# A nanobody against the helical face of a DUF4248 protein

A methionine at the end of a helix sits in the middle of this site, with isoleucines to one side, a histidine and an arginine nearby, and a glycine-containing loop just beyond it. It belongs to a DUF4248 domain-containing protein from Olivibacter, and the sequence used may be a single domain of that protein. Every structure and outcome described here came from computation, not measurement.

Target sequence: MNQHRLYIYPKDVTIITGKGIRHAQRLLRTVHVALGKRPHQPVTFPEFARYMGLDEQAVREACIGTVVKKE

The starting design was a 122-residue nanobody: QVQLVESGGGVVQAGGSLRLSCAASGSSFSIFYMAWYRQAPGNVRRLVAAIFVSIGKTNYEDSVRGRFTISRDNAENTVSLQMNSLKPEDTAIYYCNVLALLDRDDIYEKSWGQGTQVTVSS

Folding the sequences together gives this model.
Amino acid sequence: MNQHRLYIYPKDVTIITGKGIRHAQRLLRTVHVALGKRPHQPVTFPEFARYMGLDEQAVREACIGTVVKKE
Amino acid sequence: QVQLVESGGGVVQAGGSLRLSCAASGSSFSIFYMAWYRQAPGNVRRLVAAIFVSIGKTNYEDSVRGRFTISRDNAENTVSLQMNSLKPEDTAIYYCNVLALLDRDDIYEKSWGQGTQVTVSS
């Protein structure tokens, strides 16, 4: 379990959009280009959320699971 | 263009309940994220609750967890926020937010409602 995973991958995007992996790959490529990233720099959760206008924590929780808080 | 109609706001005594509703309309679109945000005077707009349509996953801001429930109605283009055990600190303008894929291929549109006032008096 990776509660603090930095990078978002096509599989994560399929969870968010409900569309297939080909659509997820296309969307991530669009975001990657828009951010001006080099070919070996993956898109991060914060970058993706900001580009899409989504709440970063909600995106992480949907893709990775609920953040466990220890108090 | 996705248009949002919010309803259900108003004035209520502390301890009371309100149910907000937001209906999305427009030509050919698919919604995959629906959320409620709120903005108190002098503060930034903050997430209250969200739902990812494809998997039904919900998220809540800590201060409302257990008191508020976000849900989708049968139309699936309508989201509601049931607010129970309301407190004066819940007073804010509540905004519906939707992220949709327009059916004209790969165009994503983020839409906001005009806002509905919720006032909780002591």

Residues are numbered sequentially along each chain, without an antibody numbering scheme, and every swap was in the binder.

In the starting model, the binder's CDR2 laid F52 against target I16, A58, V59 and A62, while CDR1 placed F32 on target I16 and T17. From CDR3, L99 and Y108 met the central methionine, target M52, and K110 rested on target G53. This design was the current lead when the swaps began.

## The CDR1 and CDR2 contacts around target I16

The F52->M mutant underperformed the current lead in silico. It could not be placed on the target with confidence, so there were no new contacts to inspect. Methionine is hydrophobic but narrow and flexible, and it probably could not cover the patch formed by target I16, A58, V59 and A62 as the flat ring had.

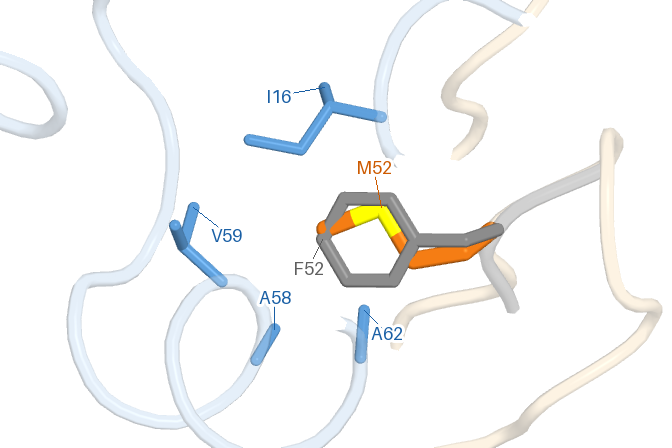
Binder F52->M beside target I16, A58, V59 and A62, with the old side chain in gray, the new one in orange and target residues in blue. Dashes in these pictures mark polar contacts in a single prediction; a bond that most other predictions lack is treated as absent in the text.

F32->L + F52->Y also underperformed in silico, again without a reliable pose. Leucine removed the ring that had lain on target I16 and T17, and tyrosine brought a hydroxyl to a nonpolar patch with little to satisfy it. Either could have been responsible.

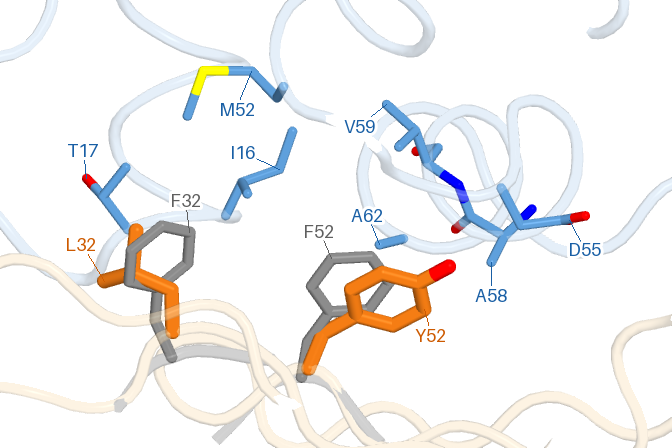
Binder F32->L + F52->Y, laid onto the earlier design's pose, near target I16, T17, A58, V59 and A62.

With S54->A + K57->R, the mutant came out about level with the current lead and was not kept. Binder S54 had hydrogen-bonded to the backbone of target I15, whereas alanine only grazed I15 and G18. The arginine kept the lysine's contact with target A62 and added hydrogen bonds to the backbone of E61 and A62, and binder S30 gained one to target K19. Gains and losses may have cancelled, or none of these bonds counted for much.

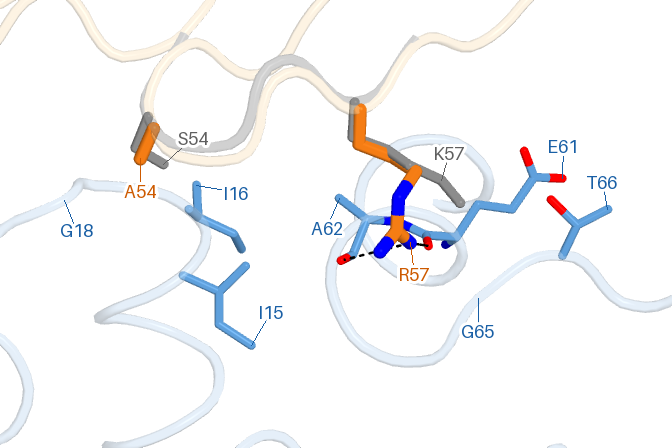
Binder S54->A + K57->R with target I15, G18, E61 and A62.

Tried alone, F32->H underperformed in silico and left the binding pose uncertain. Histidine keeps a ring but is much more polar than phenylalanine, and I suspect that a polar ring was a poor fit against target I16 and T17.

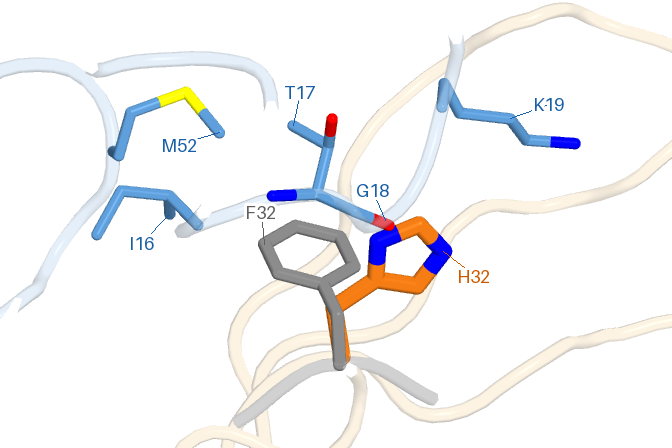
Binder F32->H near target I16, T17 and M52.

## CDR3 at target M52 and the flanking contacts

K110->N outperformed the current lead in silico by a wide margin and replaced it. The lysine had simply leaned on target G53 in the loop after the helix. Asparagine kept that contact and added hydrogen bonds to the backbone of both M52 and G53. Backbone groups at the end of a helix often lack partners within their own chain, and a short, neutral amide seemed well suited to supply one.

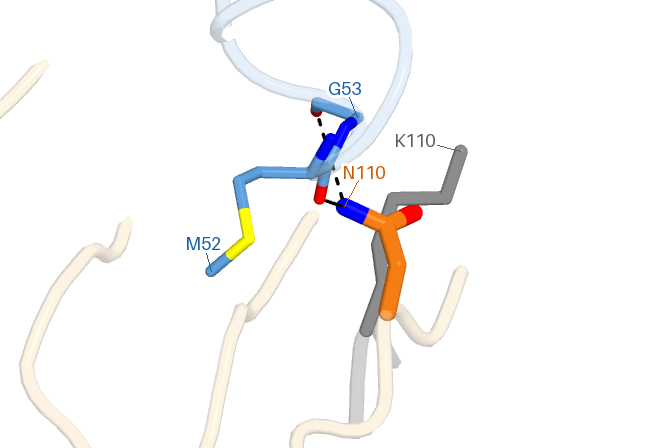
Binder K110->N beside target M52 and G53.

Built on that design, F32->P + Y108->F outperformed it in silico and became the current lead. The ring at binder position 32 had by then been touching only target T17, and proline preserved that contact with less bulk. Losing the hydroxyl at 108 removed a hydrogen bond to target H23, and the ring went from H23, L27 and M52 to Y51 and M52. Binder L101 also came to rest on target T17. The gain may have come from this repacking, but it could not be assigned to either swap.

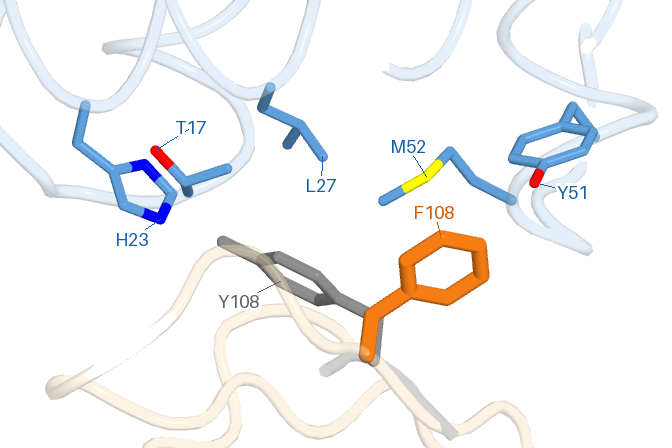
Binder Y108->F among target T17, H23, L27, Y51 and M52.

The I55->V + N110->G mutant underperformed in silico. Valine still touched target I15, as isoleucine had, but glycine made no lasting contact where asparagine had held the backbone of M52 and G53. Binder Y33 also lost a hydrogen bond to the backbone of target D55, and binder K57 came away from target E61. The missing amide was the likelier cause, although the smaller valine may have contributed.

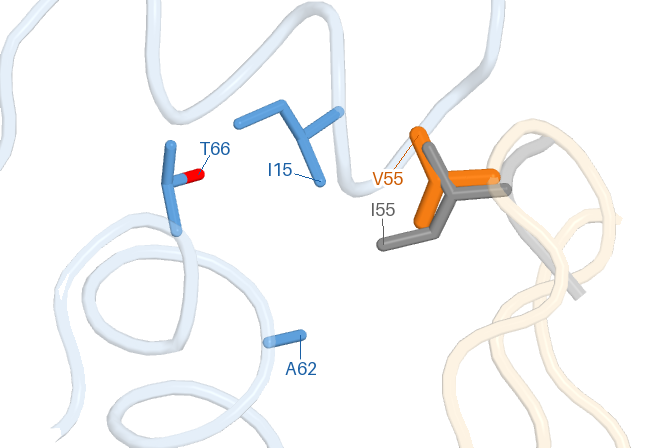
Binder I55->V near target I15, A62 and T66.

S54->V made no appreciable difference in silico, and the serine stayed. Valine gave up the hydrogen bond to the backbone of target I15 and settled against G18. Together with the earlier alanine, this suggested that the bond was dispensable.

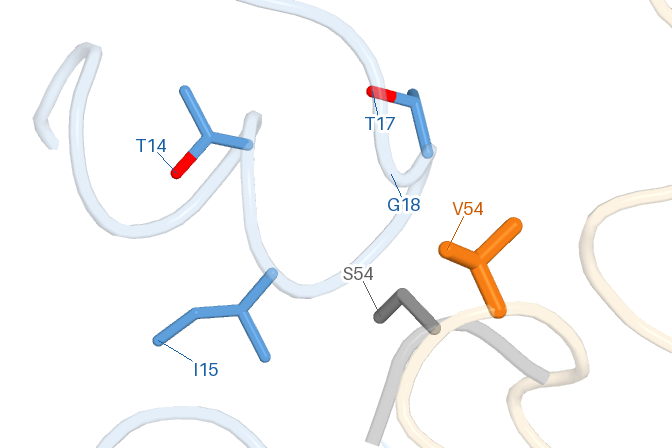
Binder S54->V with target T14, I15, T17 and G18.

For K57->R + N110->R, the result was a mutant that underperformed badly in silico. R57 stayed on target A62 and traded packing against E61 for a hydrogen bond to its backbone. R110 still touched target G53 and bonded to its backbone, but the bond to M52 was gone, as was the one from binder Y33 to target D55. Arginine at 57 had been tolerated in an earlier pair, so suspicion fell on 110, where a long cation resembled the original lysine.

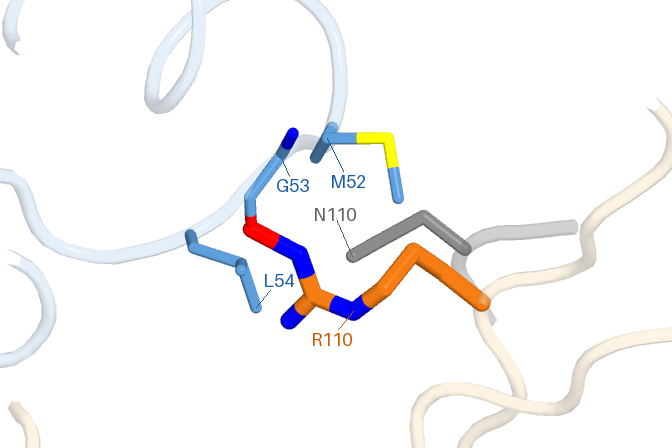
Binder N110->R beside target M52, G53 and L54.

## Target T17 and the neighboring hydrophobic surface

P32->S + D103->K outperformed the current lead in silico, and both swaps were carried forward. Serine packed on target T17 as proline had, and also hydrogen-bonded to its backbone. The lysine at 103 made no stable target contact, so the aspartate's salt bridge to target K19 was lost.

Around them, binder F108 left target Y51 and gained T17 and H23, binder L101 left T17, and binder Y33 lost its bond to target D55. The new backbone bond and the reseated ring offered a plausible explanation, though neither swap was tested alone. The design could evidently do without the salt bridge.

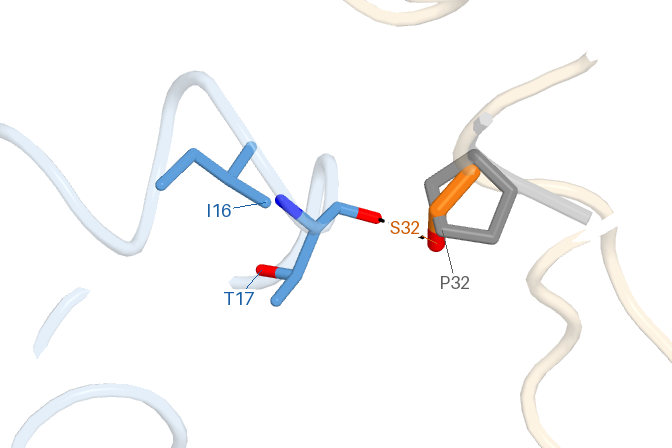
Binder P32->S next to target I16 and T17.

Y33->A + L99->I underperformed by a large margin in silico. The tyrosine had covered target L54, which alanine could hardly reach, while isoleucine at 99 kept the leucine's contacts with target M52 and L54. Binder F52 picked up a contact with L54, and binder N110 no longer packed on target G53. Uncovering the target leucine was the obvious suspect, but the different branching at 99 could also have mattered.

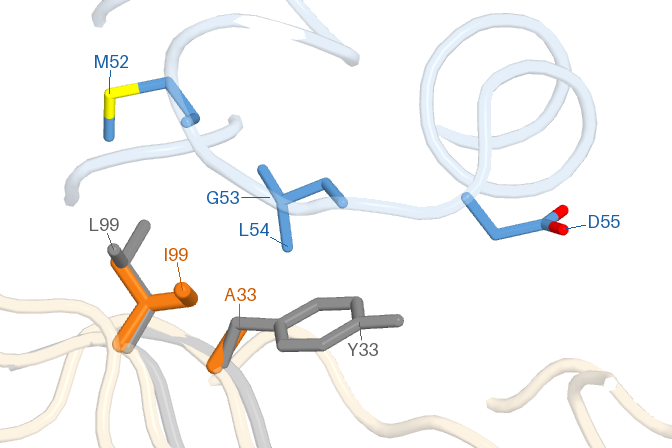
Binder Y33->A + L99->I with target M52, G53, L54 and D55.

The S54->F + N97->H mutant likewise fell far short, underperforming the current lead in silico. Phenylalanine exchanged the bond to target I15 for packing on G18, much as valine had done harmlessly. Histidine at 97 brushed target G53 and L54, where asparagine had brushed only G53. Although binder K57 gained a bond to the backbone of target E61, binder N110 lost both its hydrogen bond and its packing with G53. The histidine may have crowded N110, though the bulk at 54 could not be excluded.

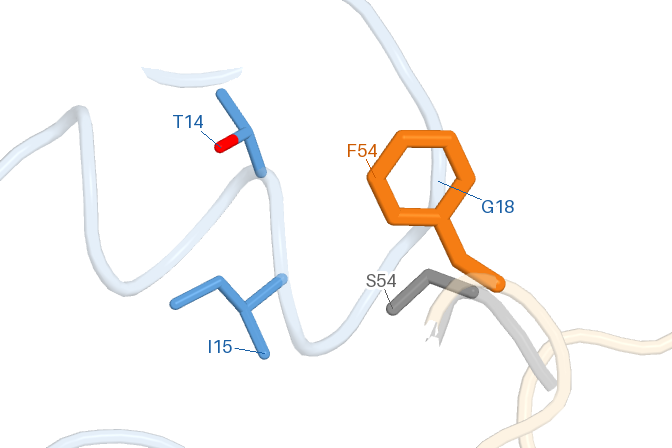
Binder S54->F near target T14, I15 and G18.

S32->F, which restored the starting residue, underperformed severely in silico. The ring touched more of the target than serine had, reaching I16, T17, M52 and L54, but it could not make the hydrogen bond to the T17 backbone. Meanwhile binder F108 lost target T17 and H23, and binder D106 lost its bond to H23. In this background the large side chain appeared to compete with CDR3 for the same surface.

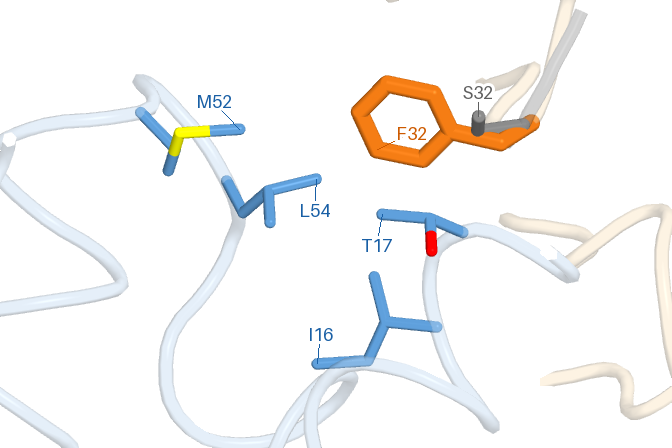
Binder S32->F among target I16, T17, M52 and L54.

## CDR3 from target K19 to G53

The pair L101->I + F108->Y underperformed in silico. Isoleucine lay against target K19 just as leucine had. The tyrosine kept target L27 and M52 but lost T17 and H23, and binder S32 lost its hydrogen bond to T17. The loosening around T17 could account for the result, without showing which swap caused it.

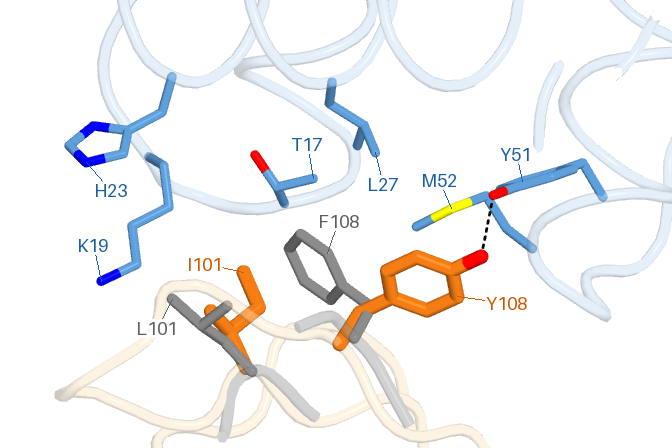
Binder L101->I + F108->Y with target T17, K19, H23, L27 and M52.

L101->W roughly matched the current lead in silico and was not adopted. Tryptophan packed on target K19, as leucine did, and found no further partner. The position seemed to have room for a large side chain but little to offer it.

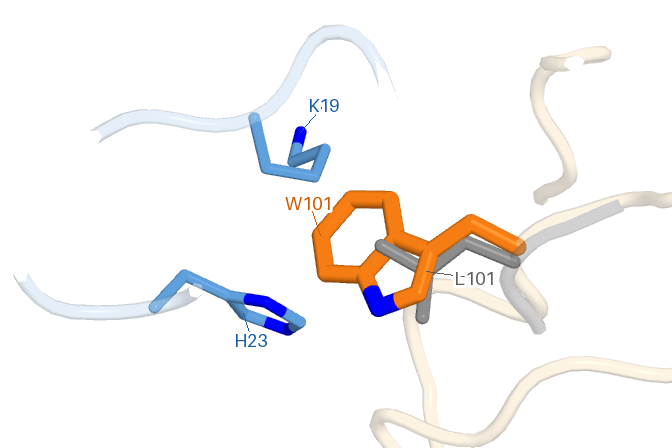
Binder L101->W beside target K19 and H23.

With I55->L + N110->D, the mutant underperformed heavily in silico, and no trustworthy pose emerged. Leucine changed the shape of the side chain that had rested on target I15. Aspartate is about the size of asparagine, but it is charged and cannot ordinarily donate a hydrogen bond. If N110 was donating to the backbone carbonyls of target M52 and G53, a carboxylate would be repelled there, although this pair did not isolate that effect.

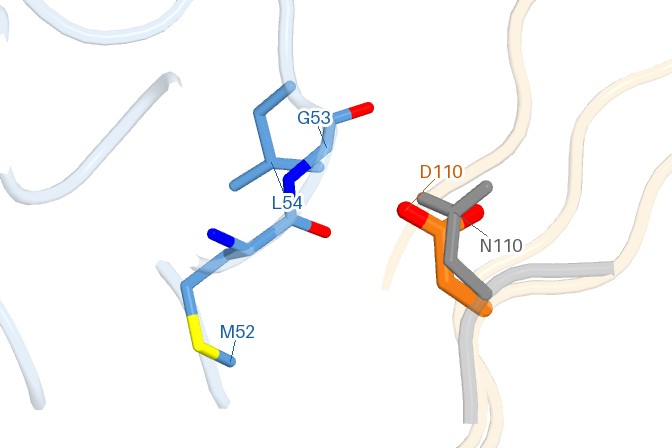
Binder N110->D, laid onto the earlier design's pose, beside target M52, G53 and L54.

On its own, F108->Y neither outperformed nor underperformed noticeably in silico, so phenylalanine remained. The tyrosine kept the contacts with target T17, H23, L27 and M52. Binder S30 gained a hydrogen bond to target K19, while binder D106 lost one to H23. The hydroxyl was therefore tolerated, which pointed to L101->I, alone or in combination, as the problem in the earlier pair.

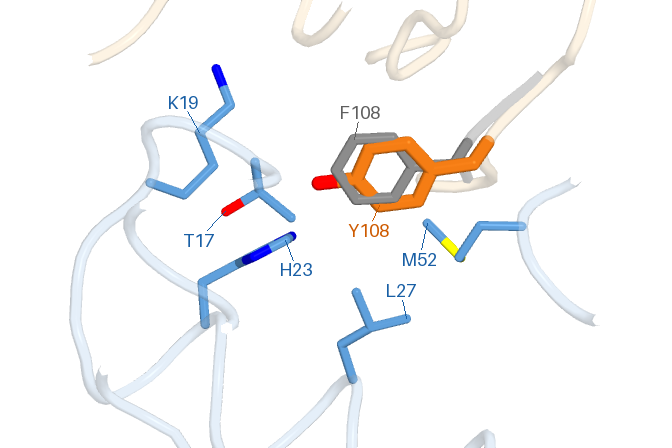
Binder F108->Y among target T17, K19, H23, L27 and M52.

## The interface as a whole

The best design came from the P32->S + D103->K mutant: QVQLVESGGGVVQAGGSLRLSCAASGSSFSISYMAWYRQAPGNVRRLVAAIFVSIGKTNYEDSVRGRFTISRDNAENTVSLQMNSLKPEDTAIYYCNVLALLKRDDIFENSWGQGTQVTVSS

It differed from the start by F32->S + D103->K + Y108->F + K110->N. It far outperformed the starting nanobody in silico, and its interface was predicted with confidence.

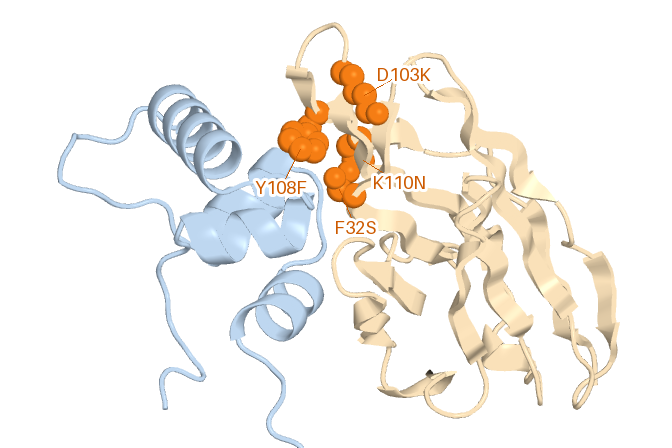
The whole final complex, with the target in pale blue, the binder in pale orange and the side chains that differ from the start as orange spheres.

The predictions favored a hydrophobic center flanked by short polar side chains bonded to the target's backbone. The clearest preference was for asparagine at binder 110, against target M52 and G53. Lysine did much worse there, and mutants containing glycine, arginine or aspartate all lost ground, though each carried a second swap. At binder 32, the predictions favored a small residue, best of all a serine bonded to target T17, which apparently left room for phenylalanine or tyrosine at 108 to span target T17, H23, L27 and M52.

In the center, the models favored keeping binder F52 on target I16, A58, V59 and A62 and, less certainly, binder Y33 and L99 over target L54 and I55 on target I15. Binder D106 met target H23 and R26, N59 met target A58 and E61, and framework L47 met target D55, but none of these was varied. Binder 54 accepted small side chains, and 101 accepted tryptophan. The changes to avoid, by these predictions, were methionine at 52, a ring at 32 once CDR3 had settled on target T17, and any swap that cost N110 its hold on the target backbone.